# Mutating an antibody Fv against ferrous iron transport protein A

The target was ferrous iron transport protein A from Clostridia, possibly a single domain of it.

Target sequence: MPISMATVGTAYTIKKISGNTEVRSHLKSMGFNEGTEVKLITQLDGDVIIHVKESRVAINKDQARHILV

Starting Fv, numbered sequentially along each chain: VH: EVKLDETGGGLVQPGRPMKLSCVASGFTFSDYWMNWVRQSPEKGLEWVAQILIKEFDYETYYSDSVKGRFTISRDDSKSSVYLQMNNLRVEDMGIYYCTGDEDDDLYWGQGTSVTVSS VL: DVVMTQTPLSLPVSLGDQASISCRSSQSLSSSQGINYLRWYLQKPGQSPKVLIYKASNRYSGVPDRFSGSGSGTDFTLKISRVEAEDLGVYFCSQDSRNPETFGGGTKLEIK

Predicted starting complex, target first:
């Protein structure tokens, strides 16, 4: 499922990052890689707040649709 | 040229089934999340159902008003999305559009009319 | 669900007038990065809705620059700087900040 449809507070492992080369490269630069553990912290309006690699990262809905867990 | 062509609408009695089809061309269909949206005088435009892509295991989502009665499906080899509508009710009447989105790109079909009447 | 409210319901104009249509949402459509997940559509008589604006202010390809979208949060406006005959019809807004996507009730742009 897209990370934006995941359960808040549950840890997931990233299965795949979709999208074009630019989208994938940008997500990887923020710490989102296949096999990385992520936890959905909160989802407000068009934002998704994710704990990844010991950091809290805010991504928008357009970015979140490309993160498969 | 992008094109989404809905077919399968018509007159149906309450309680009976109907299947809608939508054939796409002019874009990479398998990359697009596909939806059905309907329009009625009483409720305006309403999202009905969504089907994701292969990478998301073709996961499906439904509005509460159609859960358990409608089934969305797709066939990427035919660039087609379908809506199986079971146990139709008068409130399901309207024009049904298929839509496809990828990132900011959004396409709408021309619609097919569904009339639910005795 | 996010409720989308459009005003006015009907907007009579003369050709060449400026037109302004309002859309309000029951919840903020803005991300923390300042992205507003609002679209505008035009439905001409006997046709399906056609996309005009995405993310509140960006025109889709082929949409004339007399169409402009503005606003943020819960209040959005579509302006038409000089109404032409092909602009007549019903305008809808929609949000996809939260599932499910929801639509406004429409604003009919018509000749006085």
């Amino acid at each position: 499922m897209p990370i934006s449809m995941a359960t808040v507070g549950t840890a997931y492992t990233i299965k795949k990052i979709s999208g074009n080369t630019e989208v994938r490269s940008h997500l990887k630069s923020m710490g989102f890689n296949e096999g990385t553990e992520v936890k959905l912290i909160t989802q407000l309006d068009g934002d998704v707040i994710i704990h990844v690699k010991e950091s809290r990262v805010a991504i928008n809905k357009d970015q979140a649709r490309h993160i498969l867990v | 040229e992008v094109k989404l062509d809905e077919t399968g609408g018509g007159l149906v009695q309450p309680g009976r089934p109907m299947k809608l089809s939508c054939v796409a061309s002019g874009f990479t269909f398998s990359d697009y999340w596909m939806n059905w949206v309907r329009q009625s005088p009483e409720k305006g435009l309403e999202w009905v159902a969504q089907i994701l892509i292969k990478e998301f295991d073709y996961e499906t989502y439904y509005s509460d008003s159609v859960k358990g009665r409608f089934t969305i499906s797709r066939d990427d080899s035919k660039s087609s999305v379908y809506l199986q509508m079971n146990n139709l009710r008068v409130e399901d009447m309207g024009i049904y559009y298929c839509t496809g989105d990828e990132d900011d790109d959004l396409y709408w079909g021309q619609g097919t009319s569904v009339t639910v009447s005795s | 669900d996010v409720v989308m409210t459009q005003t006015p319901l009907s907007l009579p104009v003369s050709l060449g007038d400026q037109a302004s249509i309002s859309c309000r949402s029951s919840q903020s459509l803005s991300s923390s990065q300042g992205i507003n997940y609002l679209r505008w559509y035009l439905q001409k008589p006997g046709q399906s809705p056609k996309v005009l604006i995405y993310k509140a202010s960006n025109r889709y390809s082929g949409v004339p620059d007399r169409f402009s979208g503005s606003g943020s949060g819960t209040d959005f406006t579509l302006k038409i700087s000089r109404v032409e005959a092909e602009d007549l019809g019903v305008y809808f807004c929609s949000q996809d900040s939260r599932n499910p996507e929801t639509f406004g009730g429409g604003t009919k742009l018509e000749i006085k």

The site spanned target helices (including M5, K61, D62, R65 and H66), strands (K16, Q43, D47, L68) and loops (M1, P2, D45, G46, N60). All structures were computed, so every effect on binding is a prediction. Each round mutated the best design so far, the incumbent, and was compared with it.

## 1. VH W33Y, VH F56D, VL I35N

These mutations altered CDR-H1, H2 and L1. The starting design had no reliable pose, so the original contacts were unknown. Predicted affinity fell. The variant also lacked a pose, leaving the decline unexplained.

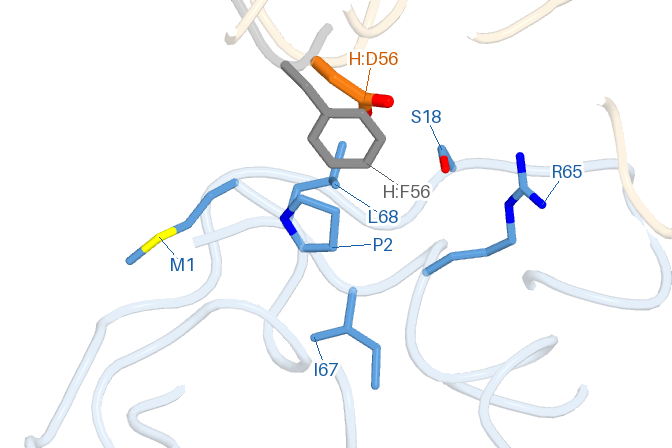
VH F56D near target M1, P2, R65 and L68, with the old side chain gray, the new one orange and target residues blue. The close-ups each come from a single predicted structure, whose polar contacts are dashed; the description keeps to bonds found in a majority of the models.

## 2. VL I35F, VL Y37R

CDR-L1 exchanged isoleucine for an aromatic ring and tyrosine for a positive charge, at positions with no established contacts. The modelled interaction got weaker. No credible pose emerged to show why.

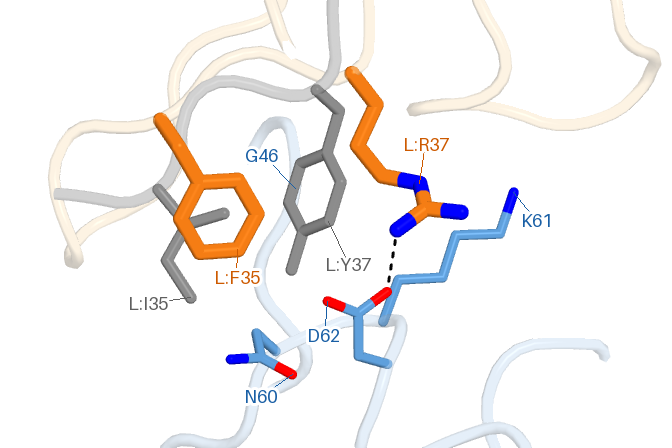
VL Y37R and I35F with target G46, N60, K61 and D62.

## 3. VL S31A

This CDR-L1 serine, its partners unknown, lost its hydroxyl. Predicted affinity was essentially unchanged and the pose remained uncertain, so the starting design stayed.

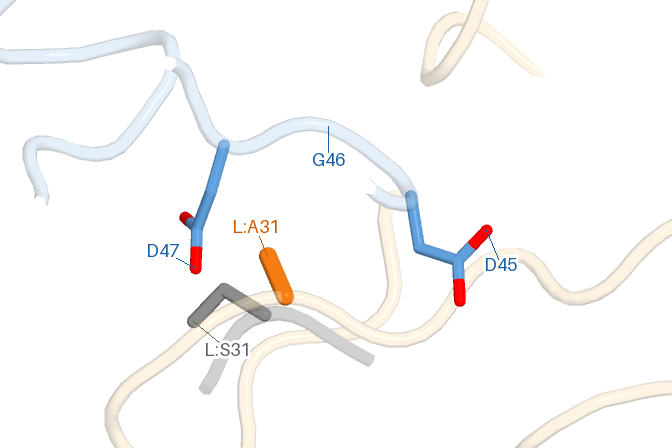
VL S31A beside target D45, G46 and D47.

## 4. VH D103S, VL S31Y, VL Y37D

CDR-H3 lost an acid, while CDR-L1 gained one and had a serine enlarged. None of the original residues could be placed reliably. Predicted affinity decreased, again without a structure firm enough to interpret.

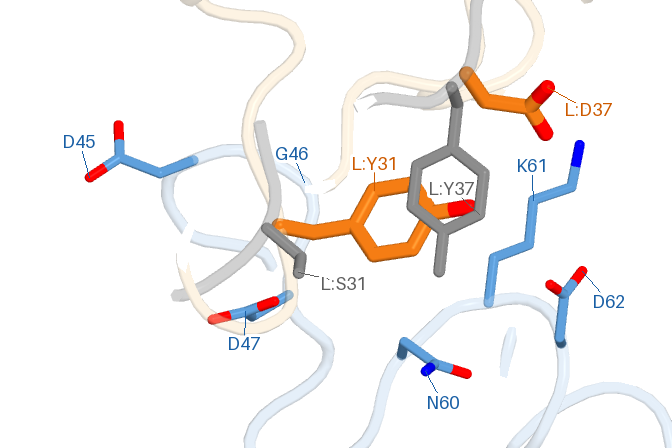
VL S31Y and Y37D near target D45–D47 and N60–D62.

## 5. VH W33H, VL K55N

The CDR-H1 tryptophan shrank and CDR-L2 lost a positive charge, both at positions of undefined contact. The pair was expected to reduce affinity. The pose stayed unresolved, and the starting design remained the incumbent.

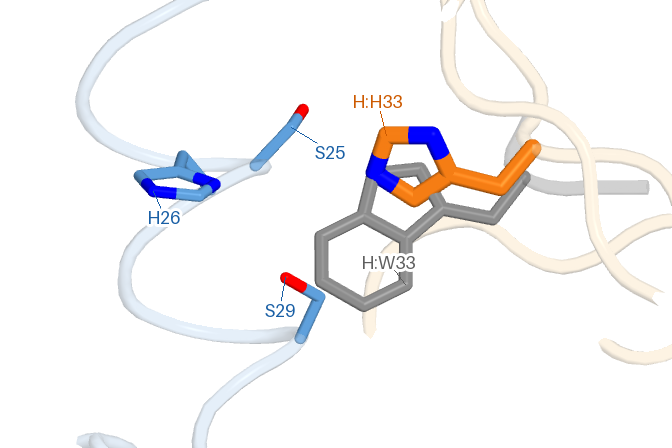
VH W33H near target S25, H26 and S29, with the old binder laid onto the new pose.

## 6. VL N99Q

A CDR-L3 amide without known partners was lengthened by one methylene. Predicted affinity rose, and the variant became the incumbent. A usable pose appeared, with VL Q99 grazing target M5. The extra reach may have helped, though so slight a contact hardly explained the gain.

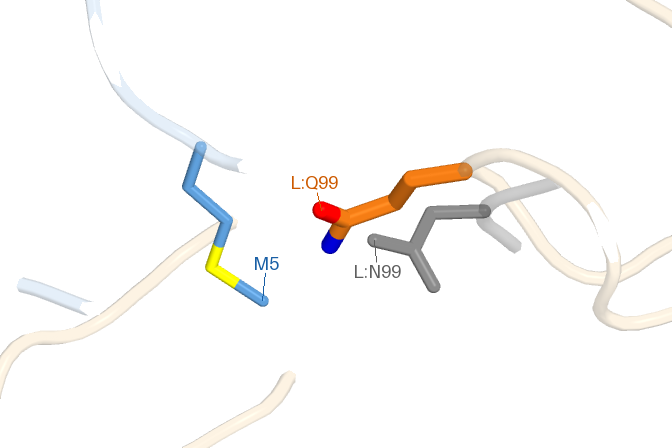
VL N99Q beside target M5.

## 7. VH D101E, VH E102N

In CDR-H3, D101 formed a salt bridge with target R65 and hydrogen-bonded to it through its backbone, while E102 only brushed R65. The modelled interaction got stronger, and both mutations were kept. VH E101 retained the bridge but not the backbone bond, and N102 remained marginal. These contacts did not account for the improvement.

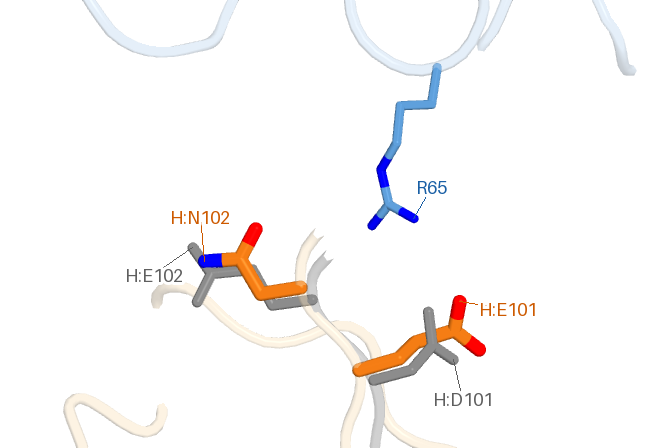
VH D101E and E102N around target R65.

## 8. VH W33D, VH E59I, VL R98N

VH W33 lay against target P2, M5 and R65. VH E59 contacted target M1 and hydrogen-bonded to its backbone, as VL R98 did to the backbone of target Q43. Predicted affinity fell.

VH D33 formed a salt bridge with target R65, VH I59 met M5, and VL N98 barely reached D45. CDR-H2 gained packing on target L68 and R65 but lost contacts with M1, P2 and K15. The new interactions probably could not replace the tryptophan's broad surface and the backbone bonds.

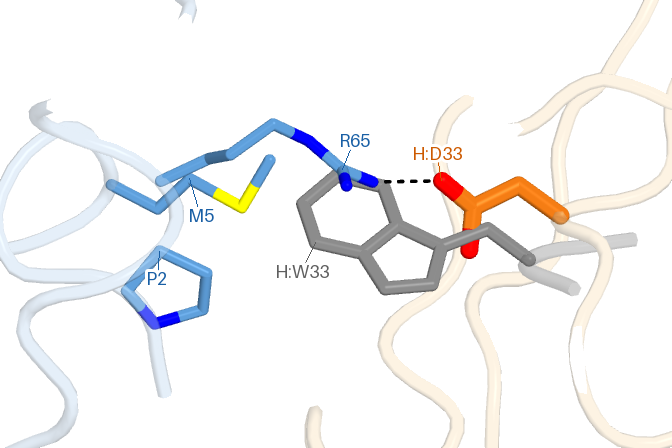
VH W33D with target P2, M5 and R65.

## 9. VL R98F

Phenylalanine replaced the CDR-L3 arginine that hydrogen-bonded to the backbone of target Q43. Predicted affinity decreased, and the pose became unreliable. Phenylalanine's side chain cannot donate that bond, which may have mattered in this background.

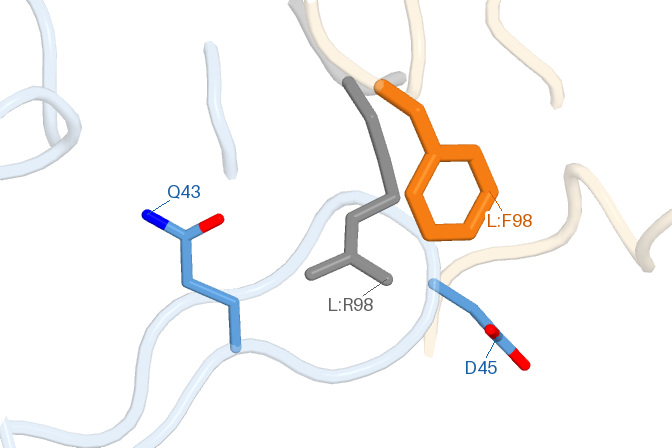
VL R98F near target Q43 and D45.

## 10. VH F56S

The CDR-H2 phenylalanine rested on target M1, P2 and L68. Serine there was expected to reduce affinity sharply. No dependable pose remained, suggesting that this nonpolar patch needed a sizeable hydrophobic partner.

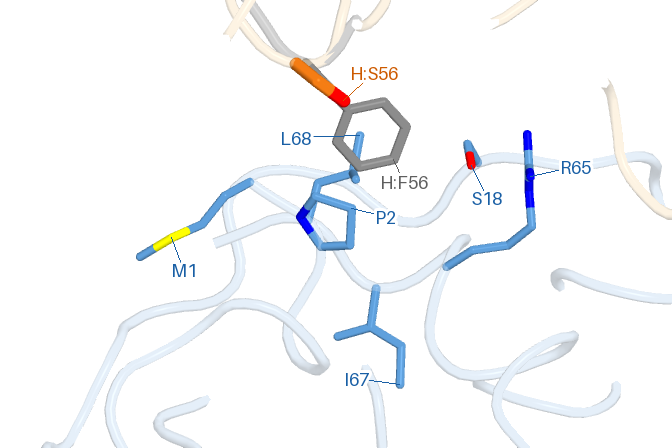
VH F56S among target M1, P2, R65 and L68.

## 11. VH D103S, VL S32N, VL Y37I

VH D103 formed a salt bridge with target R65 and a hydrogen bond with H66. VL S32 hydrogen-bonded to target D47. VL Y37 packed against target G46, K61 and D62, bonding to the K61 backbone and to D62. The modelled interaction got much weaker, and the pose was lost. Disturbing several polar anchors was the likely cause, though their shares could not be separated.

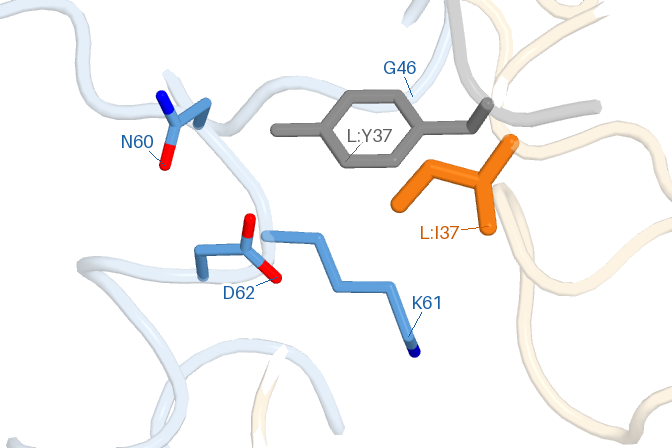
VL Y37I with target G46, N60, K61 and D62.

## 12. VL S31A, VL S97A, VL R98F

VL S31 sat against target G46, VL S97 skimmed D45, G46 and K61, and VL R98 bonded to the Q43 backbone. Predicted affinity increased, and all three mutations were carried forward.

VL A31 kept the G46 contact, the VL A97 backbone hydrogen-bonded to target Q43, and VL F98 packed on Q43 and D45. VL S32 and Y37 gained contacts with target N60 as VL Q33 lost its bond there, and Y37 also bonded to the target D62 backbone. Since R98F alone had lowered predicted affinity, the alanines may have let the loops settle around the ring, with A97 supplying a replacement bond to Q43.

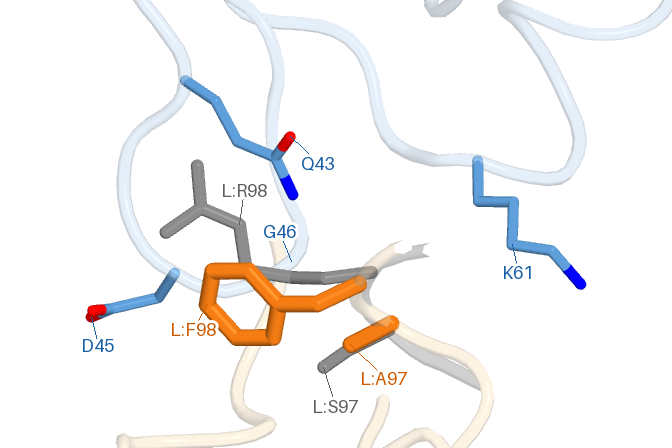
VL R98F and S97A near target Q43, D45, G46 and K61.

## 13. VL L29Y, VL S30L

In CDR-L1, L29 lightly touched target G46, and S30 shared a backbone-to-backbone hydrogen bond with it. Predicted affinity fell steeply. Both replacements made only glancing contacts, and that bond disappeared, along with VL S28's contact with target D45 and the S32 and Y37 contacts with target N60. The added bulk probably displaced a closely fitted loop.

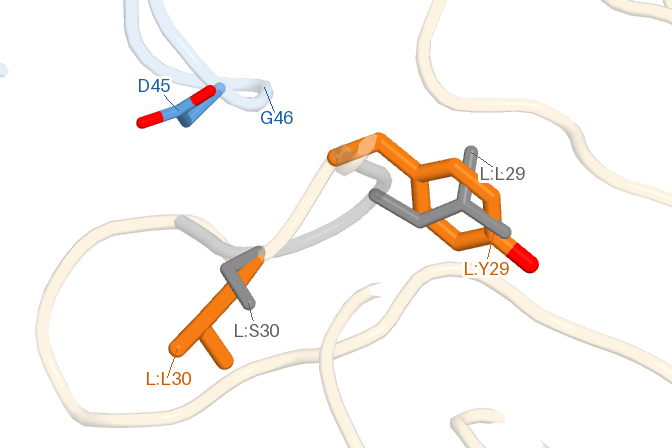
VL S30L and L29Y beside target D45 and G46.

## 14. VH E101Q, VL S32R, VL Q99R

VH E101 formed a salt bridge with target R65, VL S32 hydrogen-bonded to D47 and N60, and VL Q99 packed on M5. The combination was expected to reduce affinity greatly. It yielded no trustworthy pose. Arginine may have been too large for VL position 32, despite the nearby acids, but no mutation was isolated.

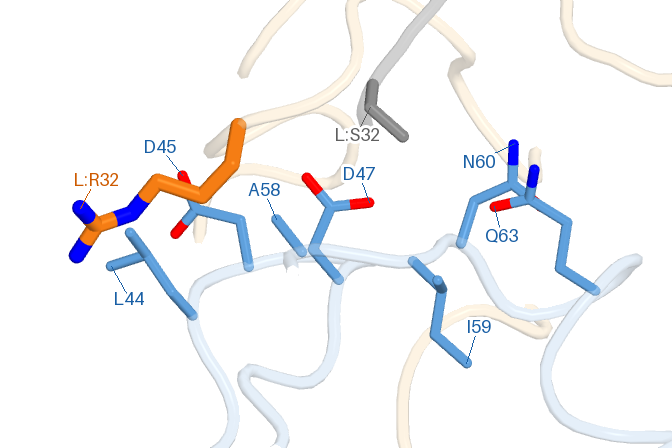
VL S32R near target D45, D47, N60 and Q63, with the variant laid onto the earlier design's pose.

## 15. VH E55K, VL L29F, VL S30V

VH E55, in CDR-H2, packed against target K16 and formed a salt bridge with it. VL L29 and S30 met target G46 as before. Predicted affinity decreased sharply, and the pose became uncertain. Repulsion between the lysines and crowding in CDR-L1 were both plausible causes.

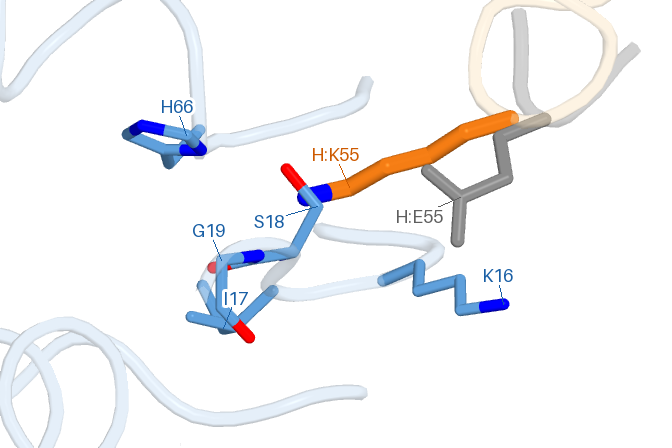
VH E55K near target K16, S18 and H66, with the variant laid onto the earlier design's pose.

## 16. VH F56M

Methionine replaced the ring contacting target M1, P2 and L68. Predicted affinity rose, and the mutation was kept. VH M56 still covered P2 and L68, and VH L52 gained packing on target M5. The target M1 contacts and the VH E101 bridge to R65 were lost. Unlike serine, methionine preserved hydrophobic bulk, and its flexibility may have improved the fit.

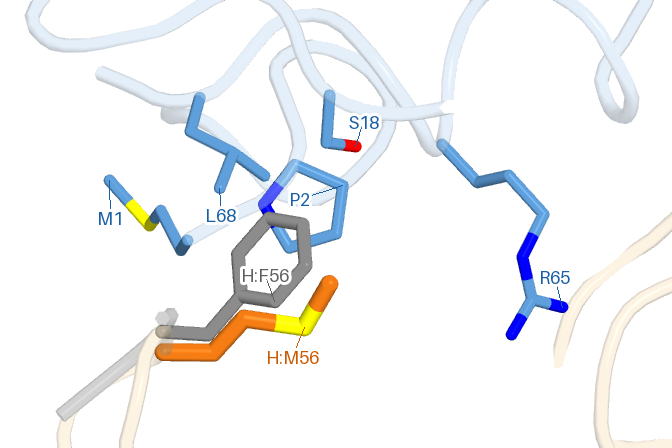
VH F56M among target M1, P2, R65 and L68.

## The final design and what the target favored

The best design carried VH F56M, D101E and E102N with VL S31A, S97A, R98F and N99Q. Its predicted affinity was far above the start's, with moderate confidence in the interface.

Final sequence: VH: EVKLDETGGGLVQPGRPMKLSCVASGFTFSDYWMNWVRQSPEKGLEWVAQILIKEMDYETYYSDSVKGRFTISRDDSKSSVYLQMNNLRVEDMGIYYCTGENDDDLYWGQGTSVTVSS VL: DVVMTQTPLSLPVSLGDQASISCRSSQSLSASQGINYLRWYLQKPGQSPKVLIYKASNRYSGVPDRFSGSGSGTDFTLKISRVEAEDLGVYFCSQDAFQPETFGGGTKLEIK

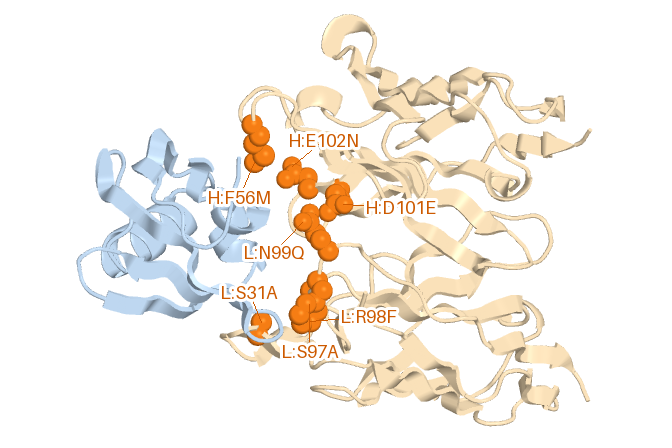
The final complex, with the target pale blue, the binder pale orange and side chains differing from the start as orange spheres.

The predictions favored hydrophobic cover for target P2, M5 and L68, supplied by VH W33, L52, M56 and Y61. They also favored acids at VH 55 and 103, facing target K16 and R65.

Along target D45–D47, the models preferred small residues at VL 30–32, allowing close backbone hydrogen bonds. VL Y37 provided both packing and hydrogen bonds across target N60–D62, and VL K55 paired with D62. Phenylalanine at VL 98 suited target Q43 and D45 only alongside the alanines at VL 31 and 97.

The predictions argued against a small polar residue at VH 56, extra bulk at VL 29, 30 or 32, loss of VH W33 or VL Y37, and removal of the VH 55 or 103 acid. Apart from VH 56, this evidence came from combined mutations and was therefore less certain.